User: The target is UPF0235 protein AUJ12_03860 from unclassified Alphaproteobacteria, possibly just one domain of it: MVAHDTPERQIIHIRLSPSASKNAIGEWVKNEQDQTVLKISVTTVPENGKANIALIKLLSKEWNIPKSSIVIEKGKTDRNKILSVPQNTVHIPE

The starting binder is a nanobody, numbered sequentially along its chain: EVQLVESGGGVVQPGGSLRLSCVASRISYDLEFVAWYRQTPGNQRDWLATIGTADRLNYADSVKGRFTVSRDNAKNTVYLQMNSLRPEDTALYYCRDLLYNYWGQGTLVTVSS

In silico complex, binder last:
Amino acid sequence: MVAHDTPERQIIHIRLSPSASKNAIGEWVKNEQDQTVLKISVTTVPENGKANIALIKLLSKEWNIPKSSIVIEKGKTDRNKILSVPQNTVHIPE
Amino acid sequence: EVQLVESGGGVVQPGGSLRLSCVASRISYDLEFVAWYRQTPGNQRDWLATIGTADRLNYADSVKGRFTVSRDNAKNTVYLQMNSLRPEDTALYYCRDLLYNYWGQGTLVTVSS
Repeated sequence: MVAHDTPERQIIHIRLSPSASKNAIGEWVKNEQDQTVLKISVTTVPENGKANIALIKLLSKEWNIPKSSIVIEKGKTDRNKILSVPQNTVHIPE
Repeated sequence: EVQLVESGGGVVQPGGSLRLSCVASRISYDLEFVAWYRQTPGNQRDWLATIGTADRLNYADSVKGRFTVSRDNAKNTVYLQMNSLRPEDTALYYCRDLLYNYWGQGTLVTVSS
């Protein structure tokens, strides 16, 4: 049992492509800052948080976690987003 | 690149208080999701407290009620207020940016008679 150095949340970096042909979880890639980023596409338009709602819905279904457990911590109006989710939700490749 | 800098460590007697500060090396970098850790020699860094976006707060049971984390957005500074200090709180204290995984170099707190 290891209880002392575990934050409750996992941090995920996302590159969102709205107005795409399909809703999909794509590949993990490295960005220019050497951060591991998950590419995601949604069919919804980017305006007024519609793409964010679609993103949360897609991830909730695919990762089998409640929508309310997915928080956009940064980049609510940016295609580059940082989310927090429950610990151990997904394996982030090196 | 961004570096975090802790300050406010020192020597205090049991029952005393200290306030630690965490700042970023660049004024334009906002401290939005920050955690405090501490480390004693030969041990892993222990998580103590987190202040997230919208000032969401979480504390380890070992410090709940004694330690308070806060943020002053005008000064872009995160604080750890430590009250009722005990000899077991003696450690090197670190802040960490959880969004980008930046660490500081640590500030030493010594609690002894």

How does it sit on the target?

Advisor: Every structure and binding outcome here is a computational prediction, and none comes from an assay. The nanobody lies against several target strands and a loop near the N-terminus. In CDR3, Leu99 and Tyr100 rest on target Ile82, Tyr100 also meets target His13, and the Leu99 backbone hydrogen-bonds to that histidine.

Target Glu73 lies against Phe33 of CDR1, while CDR2 gives it a hydrogen bond from Thr53 and a salt bridge from Arg56. Glu32 of CDR1 pairs with target Lys74, and framework residues Tyr37 and Trp47 touch target Asp5. This design is the current lead until a candidate ranks higher.

User: What happens with Leu98 to Ile and Leu99 to Asn, both in CDR3?

Advisor: The candidate scores far below the starting design and has no reliable pose. Leu98 only grazes target Ile11, whereas Leu99 covers target Ile82. A polar asparagine may suit that hydrophobic spot poorly, though the two substitutions cannot be judged separately.

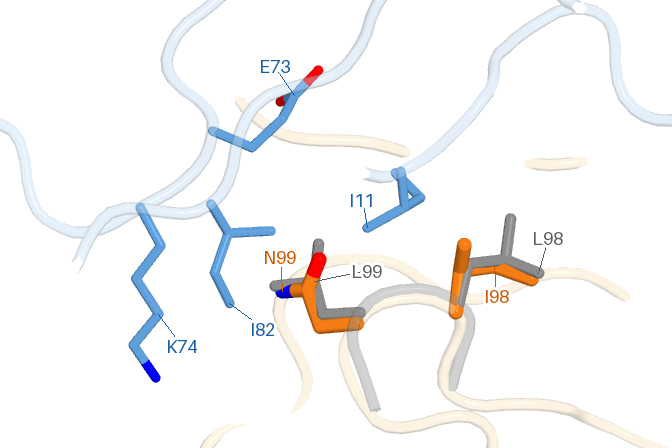
Leu98 to Ile and Leu99 to Asn, overlaid on the earlier pose near target Ile11, Glu73, Lys74 and Ile82, with old side chains gray, new ones orange and target residues blue. The close-ups each come from a single predicted structure, whose polar contacts are dashed; the text follows the consensus of the predictions, so the two can differ.

User: And Asp30 to Arg, in CDR1?

Advisor: It ranks about level with the current lead, which stays. The pose shifts, but neither side chain keeps a stable contact with the target, which probably explains why reversing the charge matters so little.

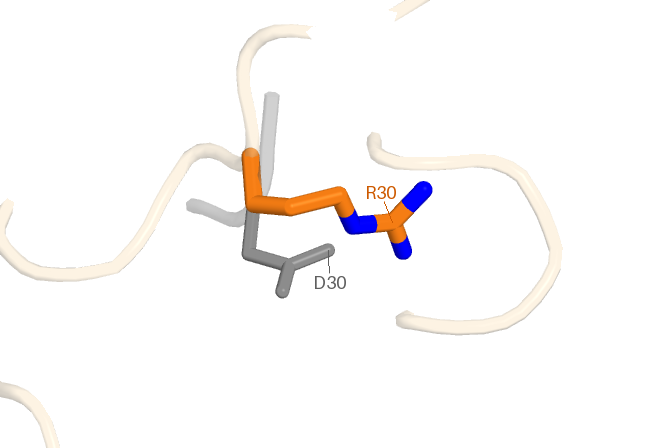
Asp30 to Arg, with no target residue close enough to be drawn.

User: What about Thr53 to Glu in CDR2, with Tyr100 to Glu in CDR3?

Advisor: Binding is predicted to be far worse, and no dependable pose emerges. In the lead, Thr53 hydrogen-bonds to target Glu73, so a glutamate there would put two acids together. The other substitution removes the ring lying on target His13 and Ile82. Either could be responsible.

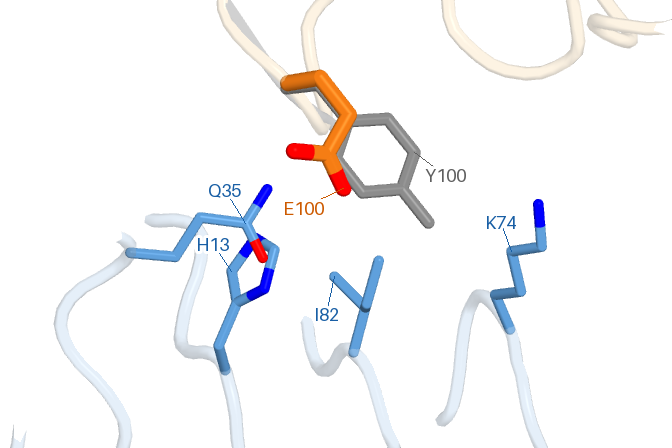
Tyr100 to Glu, overlaid on the earlier pose near target His13, Gln35, Lys74 and Ile82.

User: How does Phe33 to Lys in CDR1 fare alongside Leu98 to Tyr?

Advisor: The pair ranks far lower, despite new contacts. Lys33 lies against target Glu73 as Phe33 does, adding a salt bridge and a hydrogen bond to its backbone. Tyr98 reaches target Thr6, and binder Arg96 bonds to the backbone of target His4. Thr53, however, stops packing against Glu73. These contacts do not explain so large a drop.

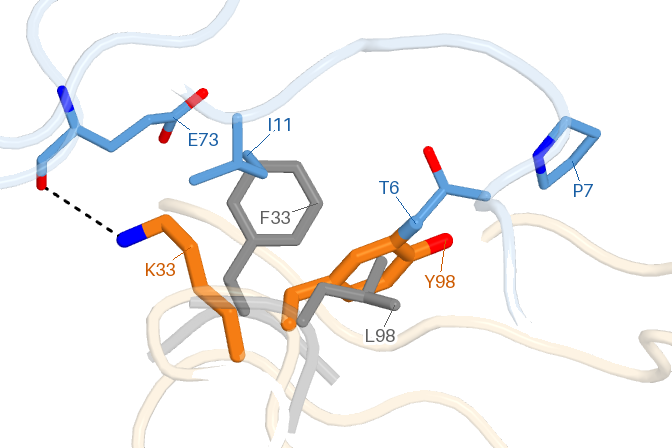
Phe33 to Lys and Leu98 to Tyr, with target Thr6, Pro7, Ile11 and Glu73.

User: And Phe33 to Arg alone?

Advisor: This scores below the current lead. Arg33 forms a salt bridge with target Glu73 but also presses against target Arg9, a like charge. The pose moves: Leu99 gains contact with Glu73, while Thr53 loses its packing there and Glu32 loses its salt bridge to target Lys74. The new ion pair seems to cost more than it returns.

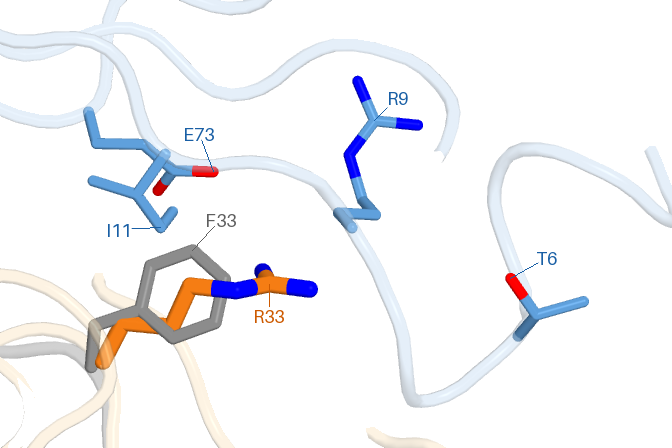
Phe33 to Arg, with target Thr6, Arg9, Ile11 and Glu73.

User: What comes of Arg56 to Gly in CDR2, together with Tyr100 to Phe?

Advisor: The candidate is predicted to bind far worse, with its placement uncertain. Glycine cannot supply the salt bridge from Arg56 to target Glu73. Phenylalanine keeps a ring for target His13 and Ile82 and lacks only the hydroxyl. The lost charge is a plausible cause, but this pair does not isolate it.

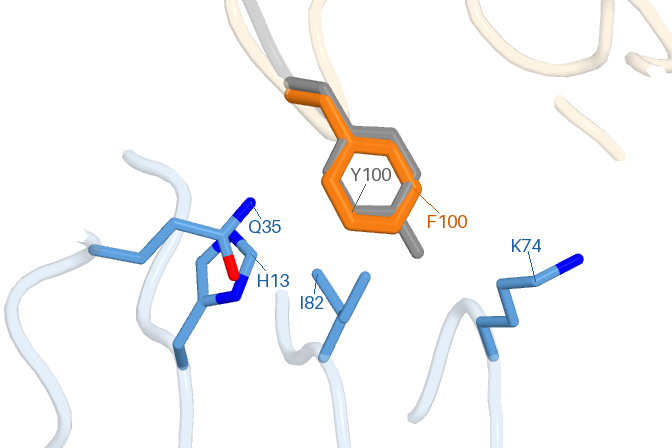
Tyr100 to Phe, with target His13, Gln35, Lys74 and Ile82.

User: What does Phe33 to Ile do?

Advisor: It ranks far lower, and the model finds no convincing pose. Isoleucine is hydrophobic too, but it is branched and shorter than the flat ring lying against target Glu73. Hydrophobicity alone appears insufficient here, so shape probably matters.

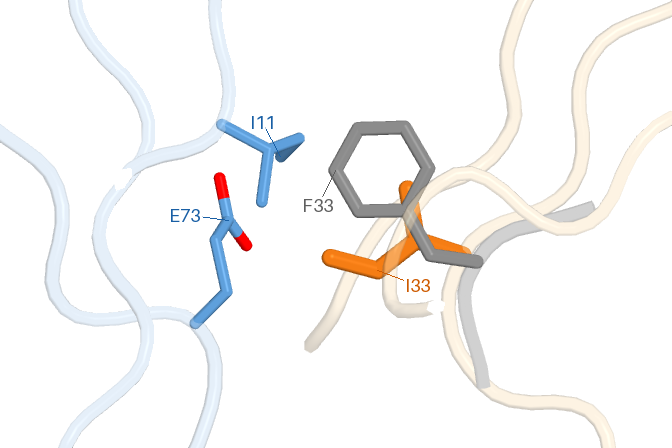
Phe33 to Ile, with target Ile11 and Glu73.

User: How about Tyr100 to Val?

Advisor: That scores far below the current lead, without a trustworthy pose. As a lone substitution, it shows that position 100 matters in its own right. Valine is probably too small to span target His13 and Ile82 as tyrosine does.

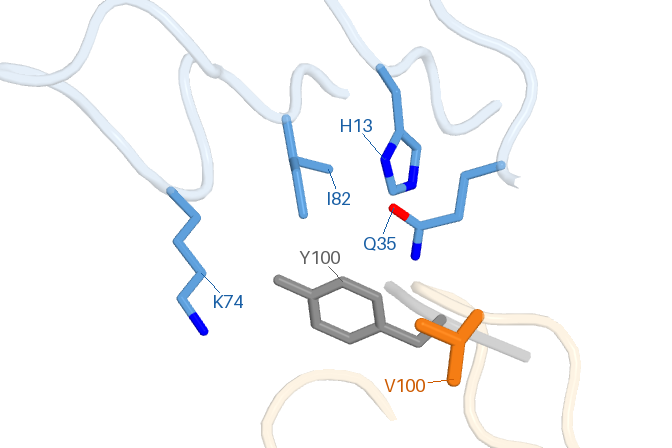
Tyr100 to Val, with target His13, Gln35, Lys74 and Ile82.

User: And Thr53 to Arg with Tyr100 to Gln?

Advisor: Predicted binding is far worse, and the pose is unresolved. Arginine could complement target Glu73 in charge, but it is much bulkier than the threonine already bonded there. Glutamine, meanwhile, offers no ring to target His13 and Ile82. Their separate effects are unknown.

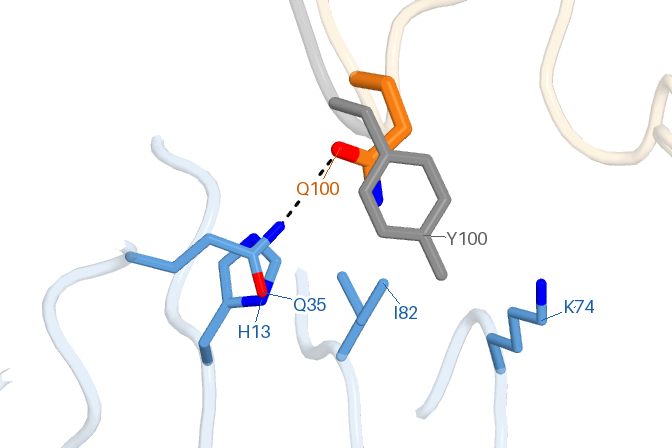
Tyr100 to Gln, with target His13, Gln35, Lys74 and Ile82.

User: What about Leu99 to Thr?

Advisor: The candidate ranks far lower and lacks a reliable pose. Threonine still has the backbone atoms that bond to target His13, so the side chain is the likely issue. Being shorter and more polar than leucine, it would cover target Ile82 less well.

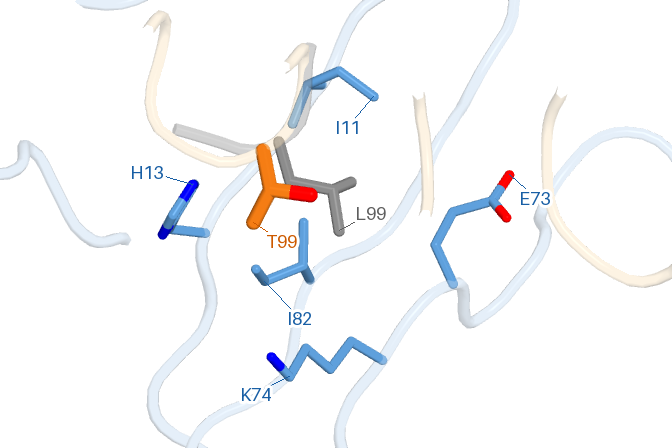
Leu99 to Thr, overlaid on the earlier pose near target Ile11, His13, Glu73, Lys74 and Ile82.

User: How does Asn58 to His in CDR2 do with Tyr100 to Asn?

Advisor: Together they score far below the current lead, with no clear placement on the target. Asn58 only brushes target Glu8, while Tyr100 lies on target His13 and Ile82. Losing the tyrosine may be enough, given the valine result, although His58 could contribute.

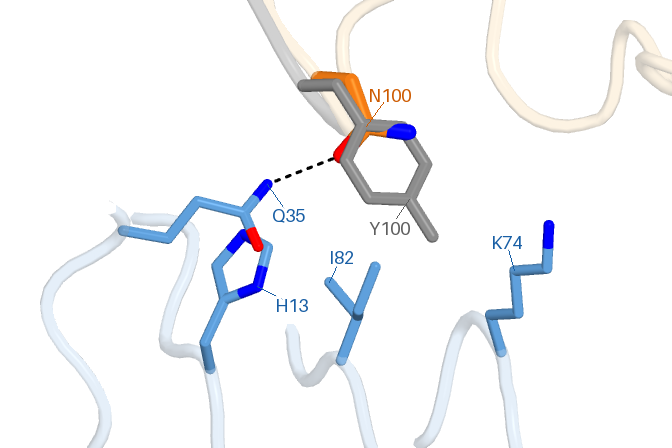
Tyr100 to Asn, with target His13, Gln35, Lys74 and Ile82.

User: And Leu98 to Thr with Tyr100 to Arg?

Advisor: This pair is predicted to bind far worse and yields no firm pose. Leu98 has little contact with target Ile11 to lose. Arginine is large, but it replaces the ring on target His13 and Ile82 with a flexible, positive side chain near target Lys74. That may be unfavorable, though Thr98 cannot be ruled out.

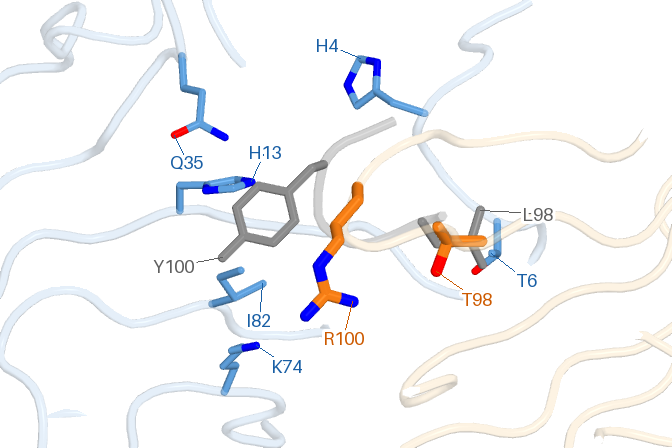
Leu98 to Thr and Tyr100 to Arg, with target His4, Thr6, His13, Gln35, Lys74 and Ile82.

User: What happens with Leu98 to Glu?

Advisor: It scores above the starting design and becomes the current lead. Glu98 itself only skims target Pro7 and Ile11, and the gains appear elsewhere. Trp47 forms a backbone-to-backbone hydrogen bond with target Asp5, Leu99 reaches target Ile11, and Tyr100 hydrogen-bonds to target Lys74. The benefit seems indirect, perhaps from letting the neighboring residues settle more closely.

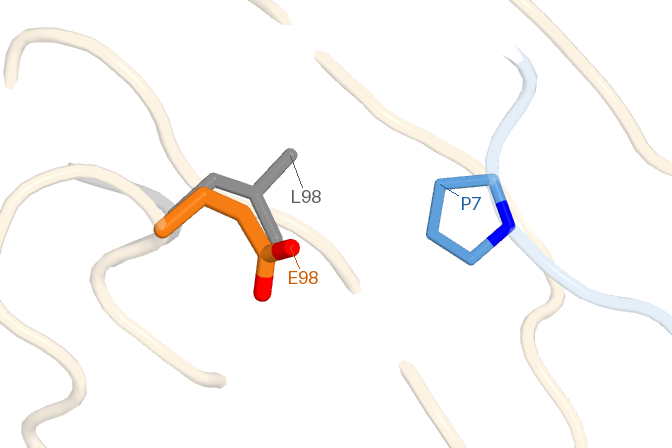
Leu98 to Glu, with target Pro7.

User: With Glu98 in place, what does Tyr100 to Leu do?

Advisor: It ranks lower than the current lead. Leucine makes only glancing contact with target His13, Gln35 and Ile82, and the hydrogen bond to target Lys74 disappears. Leu99 picks up contact with target Glu73 and Lys74, but that apparently cannot replace the tyrosine's broad ring and hydroxyl.

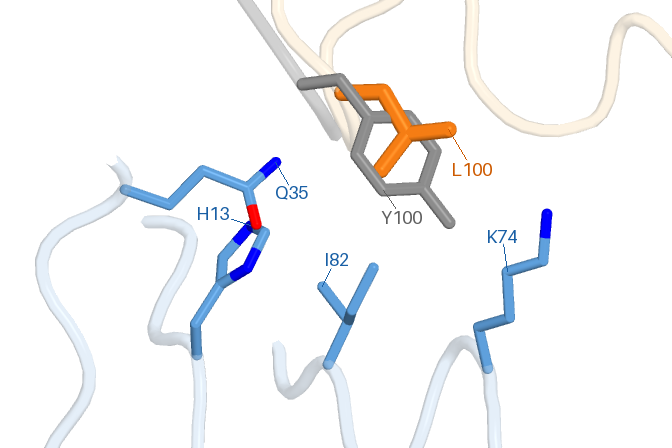
Tyr100 to Leu, with target His13, Gln35, Lys74 and Ile82.

User: And Phe33 to Tyr with Tyr100 to His?

Advisor: The candidate scores about the same, so the lead is unchanged. Tyr33 lies against target Ile11 and Glu73, as Phe33 does in the current lead. His100 holds on to target Ile82 but gives up the His13 contact and the Lys74 bond, and binder Arg56 comes near the like-charged target Arg9. Rings may be tolerated at both positions, or a gain at one may mask a loss at the other.

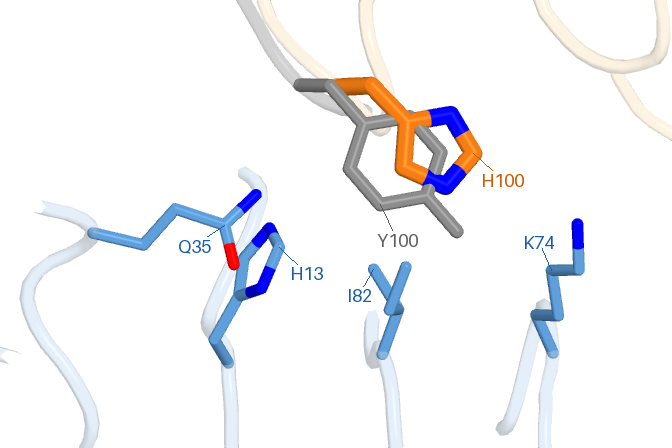
Tyr100 to His, with target His13, Gln35, Lys74 and Ile82.

User: What about Phe33 to Tyr with Asn58 to Ser?

Advisor: This is predicted to bind better, and the new lead carries both substitutions along with Glu98. Tyr33 keeps the ring against target Ile11 and Glu73, and Ser58 rests on target Glu8, as Asn58 does in the previous lead. The partners are unchanged, so the contacts do not explain the gain, and neither substitution can take sole credit.

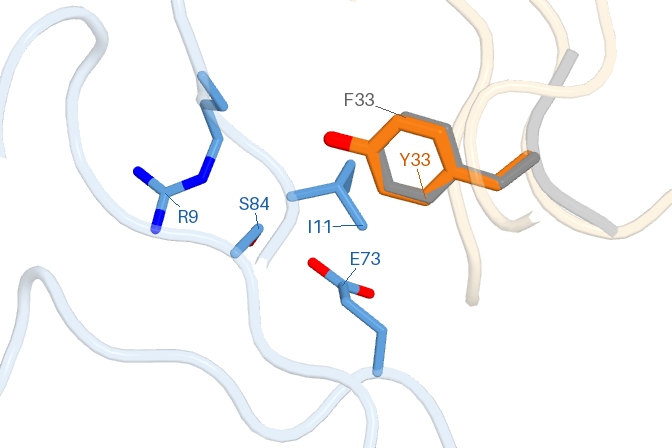
Phe33 to Tyr, with target Arg9, Ile11, Glu73 and Ser84.

User: How does Leu99 to Arg fare?

Advisor: It ranks far below the current lead, and no credible pose is found. Leu99 sits against target Ile11 and Ile82 while its backbone bonds to His13. Arginine would bring a charge onto that hydrophobic patch, which probably suits it poorly.

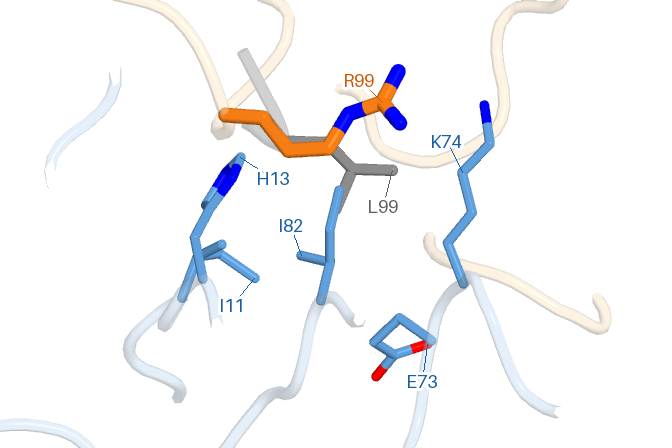
Leu99 to Arg, overlaid on the earlier pose near target Ile11, His13, Glu73, Lys74 and Ile82.

User: And Ser28 to Gly in CDR1, with Leu99 to Phe?

Advisor: The candidate scores above the current lead and replaces it. Phe99 retains leucine's contacts with target Ile11 and Ile82 and the backbone bond to His13, and extends onto target Glu73 and Lys74. Binder Glu32 gains packing against Lys74, while binder Ser62 loses a hydrogen bond to target Asp5. Neither serine nor glycine at 28 touches the target consistently. The larger ring is the likelier source of the gain, but an effect of glycine on the loop remains possible.

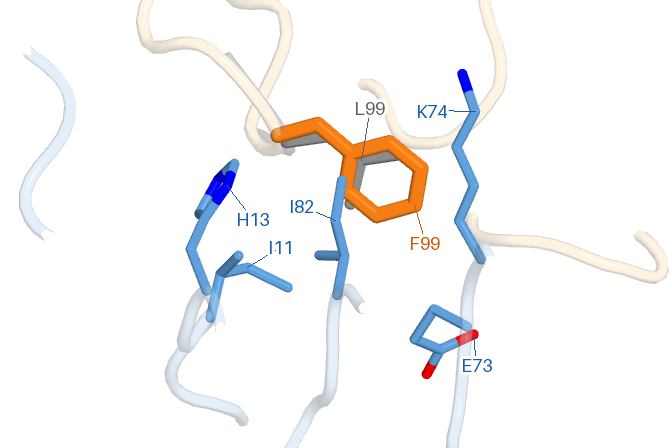
Leu99 to Phe, with target Ile11, His13, Glu73, Lys74 and Ile82.

User: Which design is best overall?

Advisor: The one carrying Ser28 to Gly, Phe33 to Tyr, Asn58 to Ser, Leu98 to Glu and Leu99 to Phe. It ranks far higher than the start, and its interface is predicted with confidence.

Its sequence is: EVQLVESGGGVVQPGGSLRLSCVASRIGYDLEYVAWYRQTPGNQRDWLATIGTADRLSYADSVKGRFTVSRDNAKNTVYLQMNSLRPEDTALYYCRDEFYNYWGQGTLVTVSS

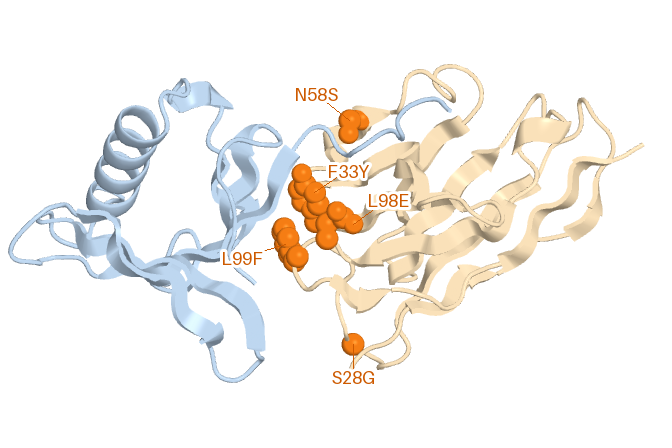
The whole final complex, with the target pale blue, the binder pale orange and side chains that differ from the start as orange spheres.

User: So what does this target want from a binder?

Advisor: The predictions favor aromatic side chains over the target's strands, supported by polar partners for its Glu73 and Lys74. Binder position 99 does best with a large hydrophobic residue covering target Ile11 and Ile82, with its backbone bonded to His13. Position 100 favors tyrosine, which spans target His13, Gln35 and Ile82 and bonds to Lys74, though histidine holds level when paired with Tyr33. Position 33 favors phenylalanine or tyrosine against target Ile11 and Glu73.

Around those rings, the best model keeps binder Thr53 and Arg56 on target Glu73, and Glu32 on Lys74. Framework Gln44, Asp46, Trp47 and Ala60 hold the target's loop from His4 to Glu8. These supporting positions are not varied singly, so their case rests mainly on the modelled contacts. Glutamate is favored over leucine at 98, apparently for indirect reasons.

The predictions argue against small polar or positively charged residues at 99, aliphatic replacements at 100, and trading the ring at 33 for a branched or positive side chain, even one that gains a salt bridge.